Student: How does a binder grip a largely helical surface where arginines sit among leucine, valine and methionine side chains? That mix of positive charge and grease is the problem posed by this site on excinuclease ABC subunit A, and the binder is a nanobody.

The target sequence, possibly just one domain, is: MIASYKDEDTERFAMGVRVRRFVPFERVALRKIRQLQVCASLDDLRVPPGNRLEALKGDRAGQYSISVNERYRVCFEWRQEMAWNVEIVDYHK

The starting nanobody is: QVQLVESGGGLVQAGDSLRLSCAASGRTIDNAIVAWFRQAPGKEREFVAAIDALIGITYYADSVRGRFTISKDNAKNTVNLRMNSLKSEDTAIYYCAASFVFNLPLVRRPSGYQYWGQGTQVTVSS

The predicted pose of the binder on its target:
Amino acid sequence: MIASYKDEDTERFAMGVRVRRFVPFERVALRKIRQLQVCASLDDLRVPPGNRLEALKGDRAGQYSISVNERYRVCFEWRQEMAWNVEIVDYHK
Amino acid sequence: QVQLVESGGGLVQAGDSLRLSCAASGRTIDNAIVAWFRQAPGKEREFVAAIDALIGITYYADSVRGRFTISKDNAKNTVNLRMNSLKSEDTAIYYCAASFVFNLPLVRRPSGYQYWGQGTQVTVSS
Repeated sequence: MIASYKDEDTERFAMGVRVRRFVPFERVALRKIRQLQVCASLDDLRVPPGNRLEALKGDRAGQYSISVNERYRVCFEWRQEMAWNVEIVDYHK
Repeated sequence: QVQLVESGGGLVQAGDSLRLSCAASGRTIDNAIVAWFRQAPGKEREFVAAIDALIGITYYADSVRGRFTISKDNAKNTVNLRMNSLKSEDTAIYYCAASFVFNLPLVRRPSGYQYWGQGTQVTVSS
């Protein structure tokens, strides 16, 4: 389940509003958000393997991510069996 | 703007099966939560079943679990409710409802749904 969002774009997107910068990958991204909304545990997110569930390091230590595509990920903190500060992040530099 | 039209209702005997269809127009429902509710005379509208069309997860009221099956047909932009082993207690007007806003606590609640059909009558005689 999702307890909070880090930014307004991700929150509005999760609520069904089309967000222009997410349009190219919106179907996949919406599926990933929905998986976070319904999952009961962090381990549920290891399936499908394409999620590539990962504990992040460095500047994002304490966060996890699941893949949207080669460039974008959904990042979040996990506590109390919920996802916190959920954000769709451009992992491309 | 989404329009929902239910079909497939009718009069049947206890033990029979029926298949209800909910056809959507105006927008694809491939990322919607679609549900069936029912209302018997003198009772409040009650949850029957829902499908998260995006990820395929289904929800059922305890009273219909194992007897009813909700499914989607993306090619026809429809959601179907196959009702097996019908009982007189299943007699009601069945409503299709849809929402493009997902809220897990509200999946089983009428207030969780933005769009509603007109309903189709199902009558089960003993």

Tutor: Every structure and every effect on binding here comes from a prediction model, with no laboratory measurement behind it. Numbering runs sequentially along each chain and follows no antibody scheme. Each trial mutates the incumbent, the best design so far, and is compared with it. The starting design has no reliably modelled position on the target.

Student: The first trial is N31S/L54V, in the binder's CDR1 and CDR2 loops. What happens?

Tutor: The pair is predicted to be harmless but no help, so the incumbent stays. Both side chains shrink, one remaining polar and the other hydrophobic. Neither design docks convincingly, which leaves no contacts to compare.

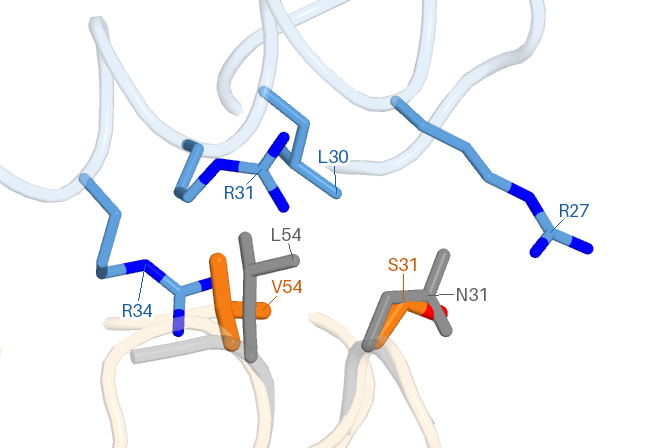
N31S/L54V near target R27, L30, R31 and R34, with old side chains in gray, new ones in orange and target residues in blue. The close-ups each come from a single predicted structure, whose polar contacts are dashed; the text goes by what most predictions agree on, which may be fewer bonds.

Student: What about D52V/Y59H, both in CDR2?

Tutor: It ranks lower and is dropped. Valine removes a negative charge, and histidine offers a smaller ring than tyrosine. Losing an acid could be costly against an arginine-rich site, but the placement is uncertain before and after, and either mutation could be responsible.

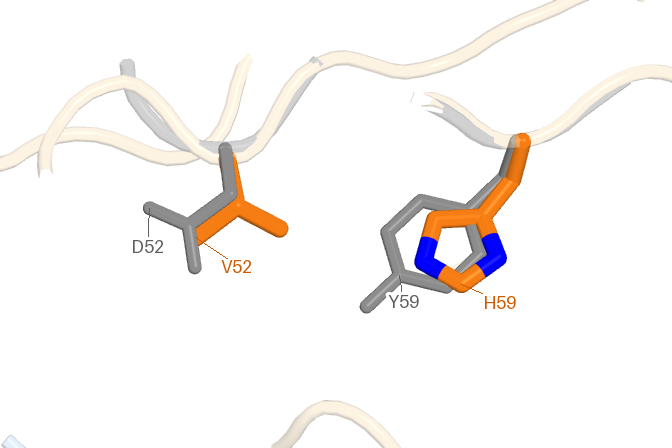
D52V/Y59H, with the old binder laid onto the new pose and no target residue near enough to draw.

Student: And L54E on its own?

Tutor: That is a predicted loss. An acid might seem a natural partner for the target's arginines, yet the binder still finds no dependable position. I infer that position 54 gets more from a hydrophobic side chain than from a charge.

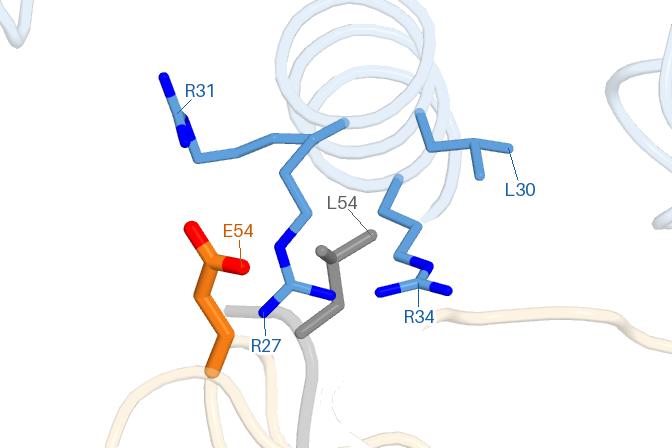
L54E beside target R27, L30, R31 and R34.

Student: How does the shorter acid fare, in L54D?

Tutor: It also underperforms in silico, again with no trustworthy contacts to read. Acids of both lengths do worse than leucine, which suggests that the trouble goes beyond reach. The starting design remains the incumbent.

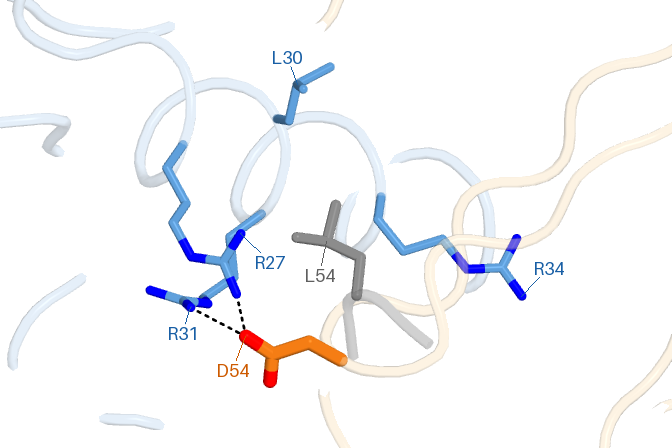
L54D with target R27, L30, R31 and R34.

Student: Next is N31E/F102L/P105R, with one mutation in CDR1 and two in CDR3.

Tutor: This design ranks higher and becomes the incumbent. The model now places the binder with confidence. Binder E31 forms a salt bridge with target R27, rests against target L30 and makes a backbone hydrogen bond with target R34. Glutamate suits that spot, since its carboxylate can pair with arginine while its methylenes lie against leucine. Binder L102 sits against target Q37, and binder R105 has no consistent partner. All three mutations carry forward, and none can be credited alone.

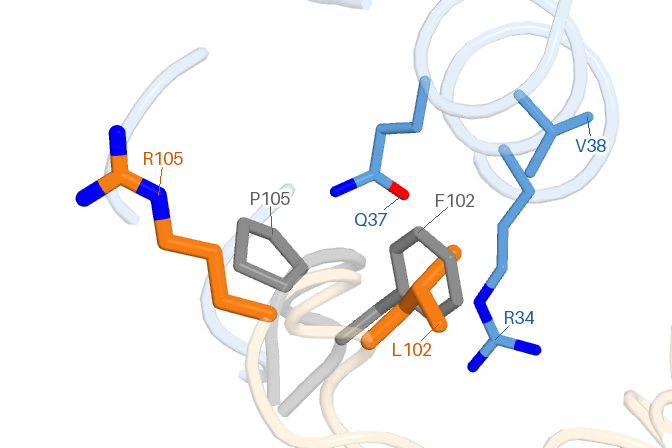
F102L and P105R, shown with target R34, Q37 and V38.

Student: What does L104I do in CDR3?

Tutor: It is predicted to bind more tightly, so I104 is kept. The leucine lay against target V38, whereas isoleucine only grazes target M1, Q37 and V38. Moving the branch closer to the backbone may suit the loop's shape, but these contacts don't explain the gain.

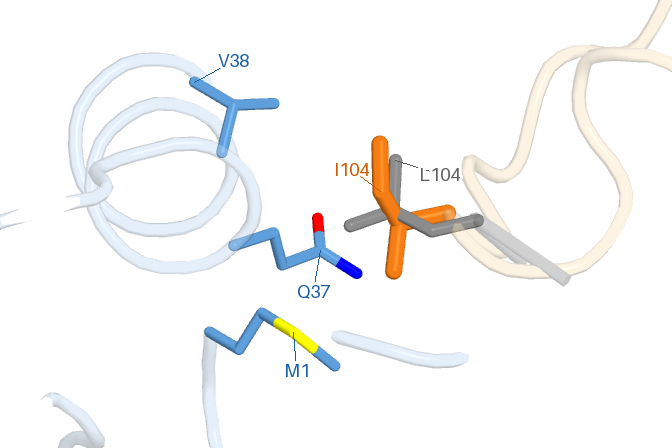
L104I alongside target M1, Q37 and V38.

Student: And I33W, in CDR1?

Tutor: The predicted loss is large, and the mutation is discarded. Binder I33 only brushes target R34, and with tryptophan there the model can no longer place the binder reliably. Light contact need not mean spare room: the bulky indole probably crowds that arginine or the binder's own loops.

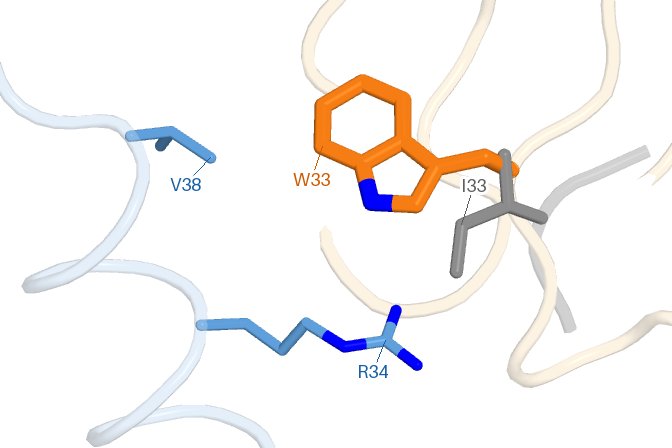
I33W with target R34 and V38.

Student: What comes of T28G/L102F, in CDR1 and CDR3?

Tutor: It ranks far lower, and the docking becomes uncertain. Binder T28 has no lasting contact with the target, but binder L102 both leans on target Q37 and makes a backbone hydrogen bond with it. Restoring phenylalanine may disturb that fit, or glycine may loosen CDR1. The trial cannot separate the two, and neither is kept.

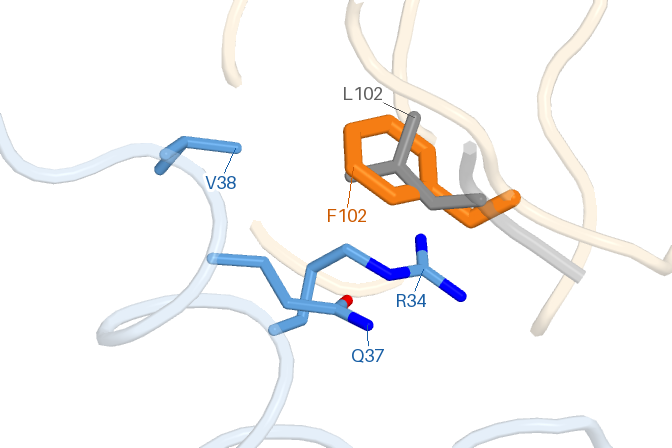
L102F next to target R34, Q37 and V38.

Student: Then comes I57V/Y59W, in CDR2.

Tutor: It outperforms the incumbent in silico by a wide margin and takes its place. The two positions trade roles at target V38. Before, binder I57 presses against it and Y59 just skims it; afterwards, V57 skims it and W59 presses against it. A broad indole is a plausible cover for an exposed valine, and the smaller neighbour may make room, though neither mutation is tested alone.

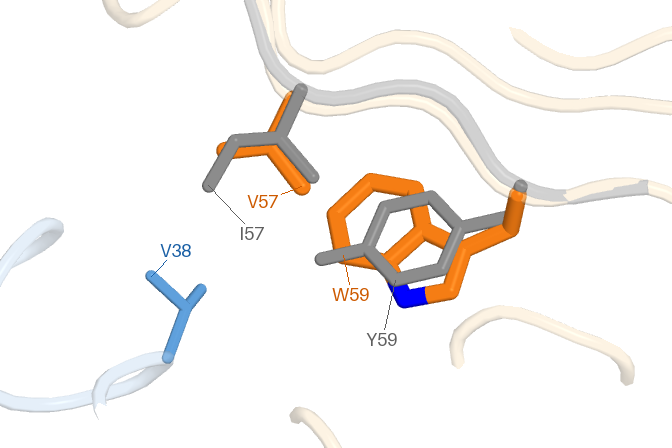
I57V/Y59W around target V38.

Student: How about D30P/D52G, in CDR1 and CDR2?

Tutor: The pair is predicted to be very harmful, so the incumbent holds. Binder D30 forms a salt bridge with target R27, while binder D52 lies against target R34 and forms a salt bridge with it. The variant has neither carboxylate and no convincing placement. Lost charge pairing is a likely cause, although proline and glycine can also reshape loops.

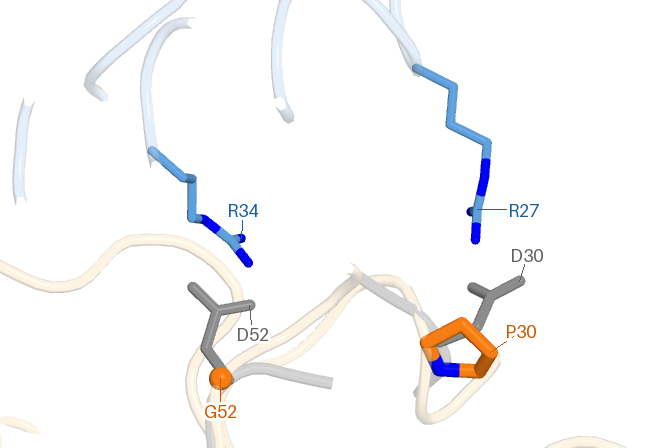
D30P/D52G laid onto the earlier design's pose, with target R27 and R34.

Student: What is the outcome for L54Y/F100I, in CDR2 and CDR3?

Tutor: It ranks far lower and is set aside. Binder L54 nestles among target R27, L30, R31 and R34, where the arginines' hydrocarbon stems can act as greasy walls. That may be why acids did poorly there. Binder F100 makes a backbone hydrogen bond with target R34. The variant has no reliable arrangement, perhaps because tyrosine overfills the leucine's niche or isoleucine shifts CDR3.

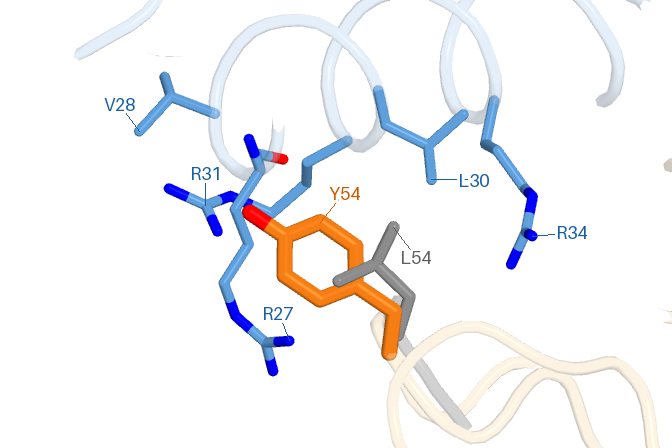
L54Y laid onto the earlier design's pose, among target R27, V28, L30, R31 and R34.

Student: And I33V/L54A/F100Y, with a mutation in each CDR?

Tutor: This is predicted to bind more weakly and is not kept, though it still docks. Binder V33 brushes target R34 as isoleucine did, and binder Y100 retains the backbone hydrogen bond with it. The visible change is at binder position 54, where alanine loses target R27 and L30 and only grazes target R31 and R34. An underfilled niche is my inference, without ruling out the other mutations.

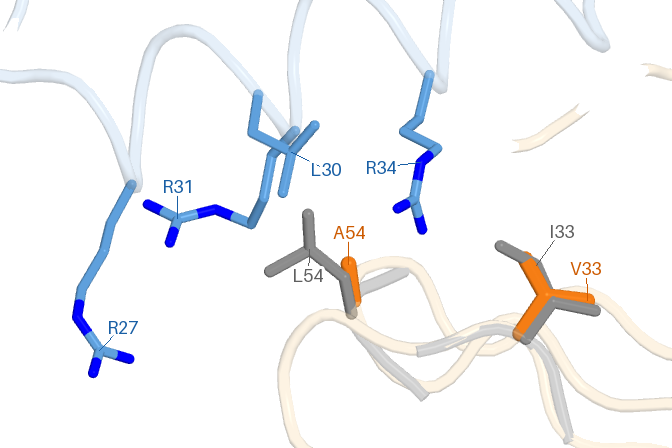
L54A and I33V with target R27, L30, R31 and R34.

Student: What about D52Y by itself?

Tutor: It underperforms badly in silico and is rejected. Aspartate's salt bridge and close fit with target R34 give way to a complex the model cannot settle. This isolates binder position 52 as important, although tyrosine both removes charge and adds bulk, and either could do the damage.

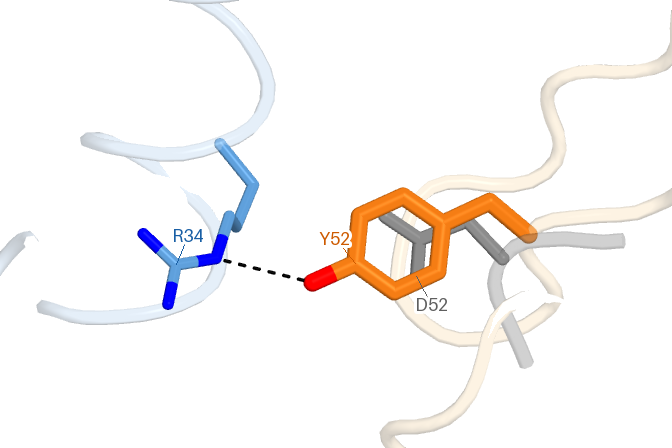
D52Y beside target R34.

Student: How does D52N/F100Y compare with the incumbent?

Tutor: It is a large predicted loss, so nothing carries forward. With no dependable placement, neither binder D52's salt bridge nor binder position 100's backbone hydrogen bond to target R34 can be traced. Y100 kept that bond in an earlier trial, so suspicion falls on N52. Asparagine is nearly aspartate's size but neutral, which suggests that the charge itself matters.

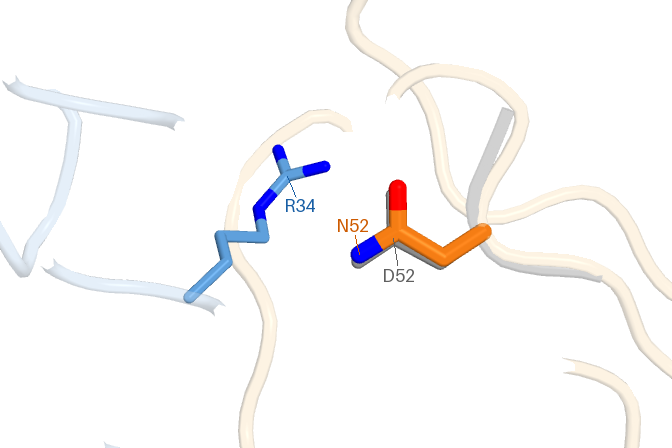
D52N laid onto the earlier design's pose, with target R34.

Student: And L54F/F100V/L102D, across CDR2 and CDR3?

Tutor: That combination ranks far lower, cannot be placed with confidence and is dropped. It alters the leucine in the target's arginine-lined niche, the residue whose backbone hydrogen bond reaches target R34, and the leucine lying against target R34 and Q37. A ring may be too large at binder position 54, and a charge may suit position 102 poorly, but the blame cannot be divided.

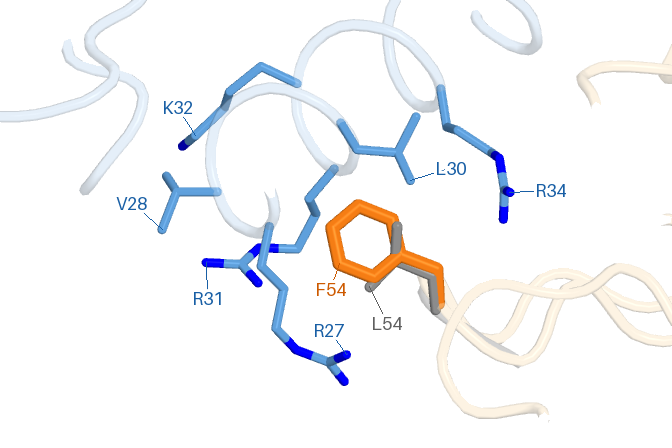
L54F laid onto the earlier design's pose, among target R27, V28, L30, R31, K32 and R34.

Student: What does E31Y do in CDR1?

Tutor: It is predicted to be harmful, and glutamate stays. Tyrosine still rests on target R27 and L30 and keeps the backbone hydrogen bond with target R34, but it cannot form glutamate's salt bridge with target R27. Binder D30 loses its own bridge to that arginine too. Packing alone seems unable to replace the charge pairing.

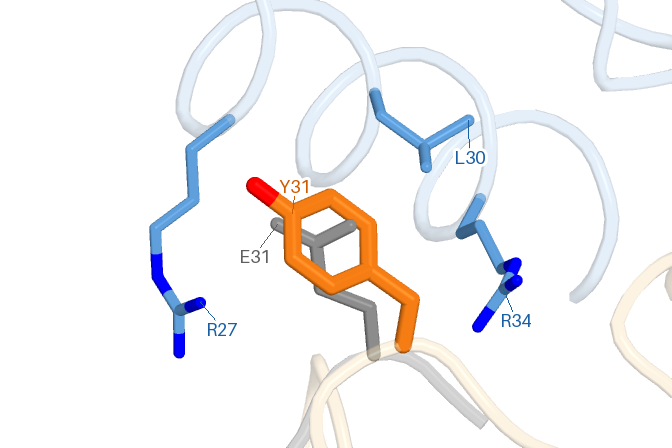
E31Y with target R27, L30 and R34.

Student: Which design is best overall?

Tutor: The one carrying N31E/I57V/Y59W/F102L/L104I/P105R. It ranks far higher than the start, and its interface is modelled with confidence.

Its sequence is: QVQLVESGGGLVQAGDSLRLSCAASGRTIDEAIVAWFRQAPGKEREFVAAIDALIGVTWYADSVRGRFTISKDNAKNTVNLRMNSLKSEDTAIYYCAASFVLNIRLVRRPSGYQYWGQGTQVTVSS

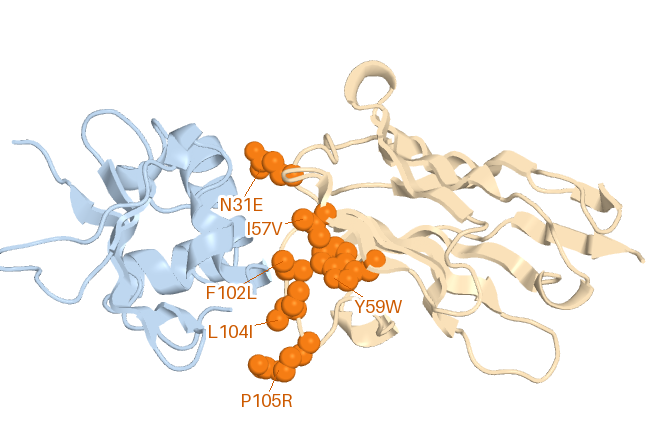
The whole final complex, with the target in pale blue, the binder in pale orange and the side chains that differ from the start as orange spheres.

Student: So what does this target want from a binder?

Tutor: The predictions favor acids placed where they can pair with arginines: binder D30 and E31 for target R27, and binder D52 for target R34. Between those arginines they favor a medium-sized aliphatic side chain, binder L54, with binder I55 alongside against target R31, R34, Q35 and V38.

Hydrophobic residues complete the modelled interface. Binder W59, accompanied by the smaller V57, covers target V38. In CDR3, binder V101 meets target M15, L102 meets target R34 and Q37, and I104 meets target M1, while backbone hydrogen bonds tie binder F100 to target R34 and binder L102 to target Q37. Binder I55 and V101 are never varied, so their roles rest on the modelled contacts alone.

The single mutations argue against tryptophan at binder position 33, tyrosine at 31 or 52, and acids at 54. Less directly, the combined ones argue against a neutral residue at 52, and against alanine or an aromatic ring at 54. Even on this positively charged surface, the predictions favor negative charge at particular positions, with well-fitted hydrophobic side chains between them.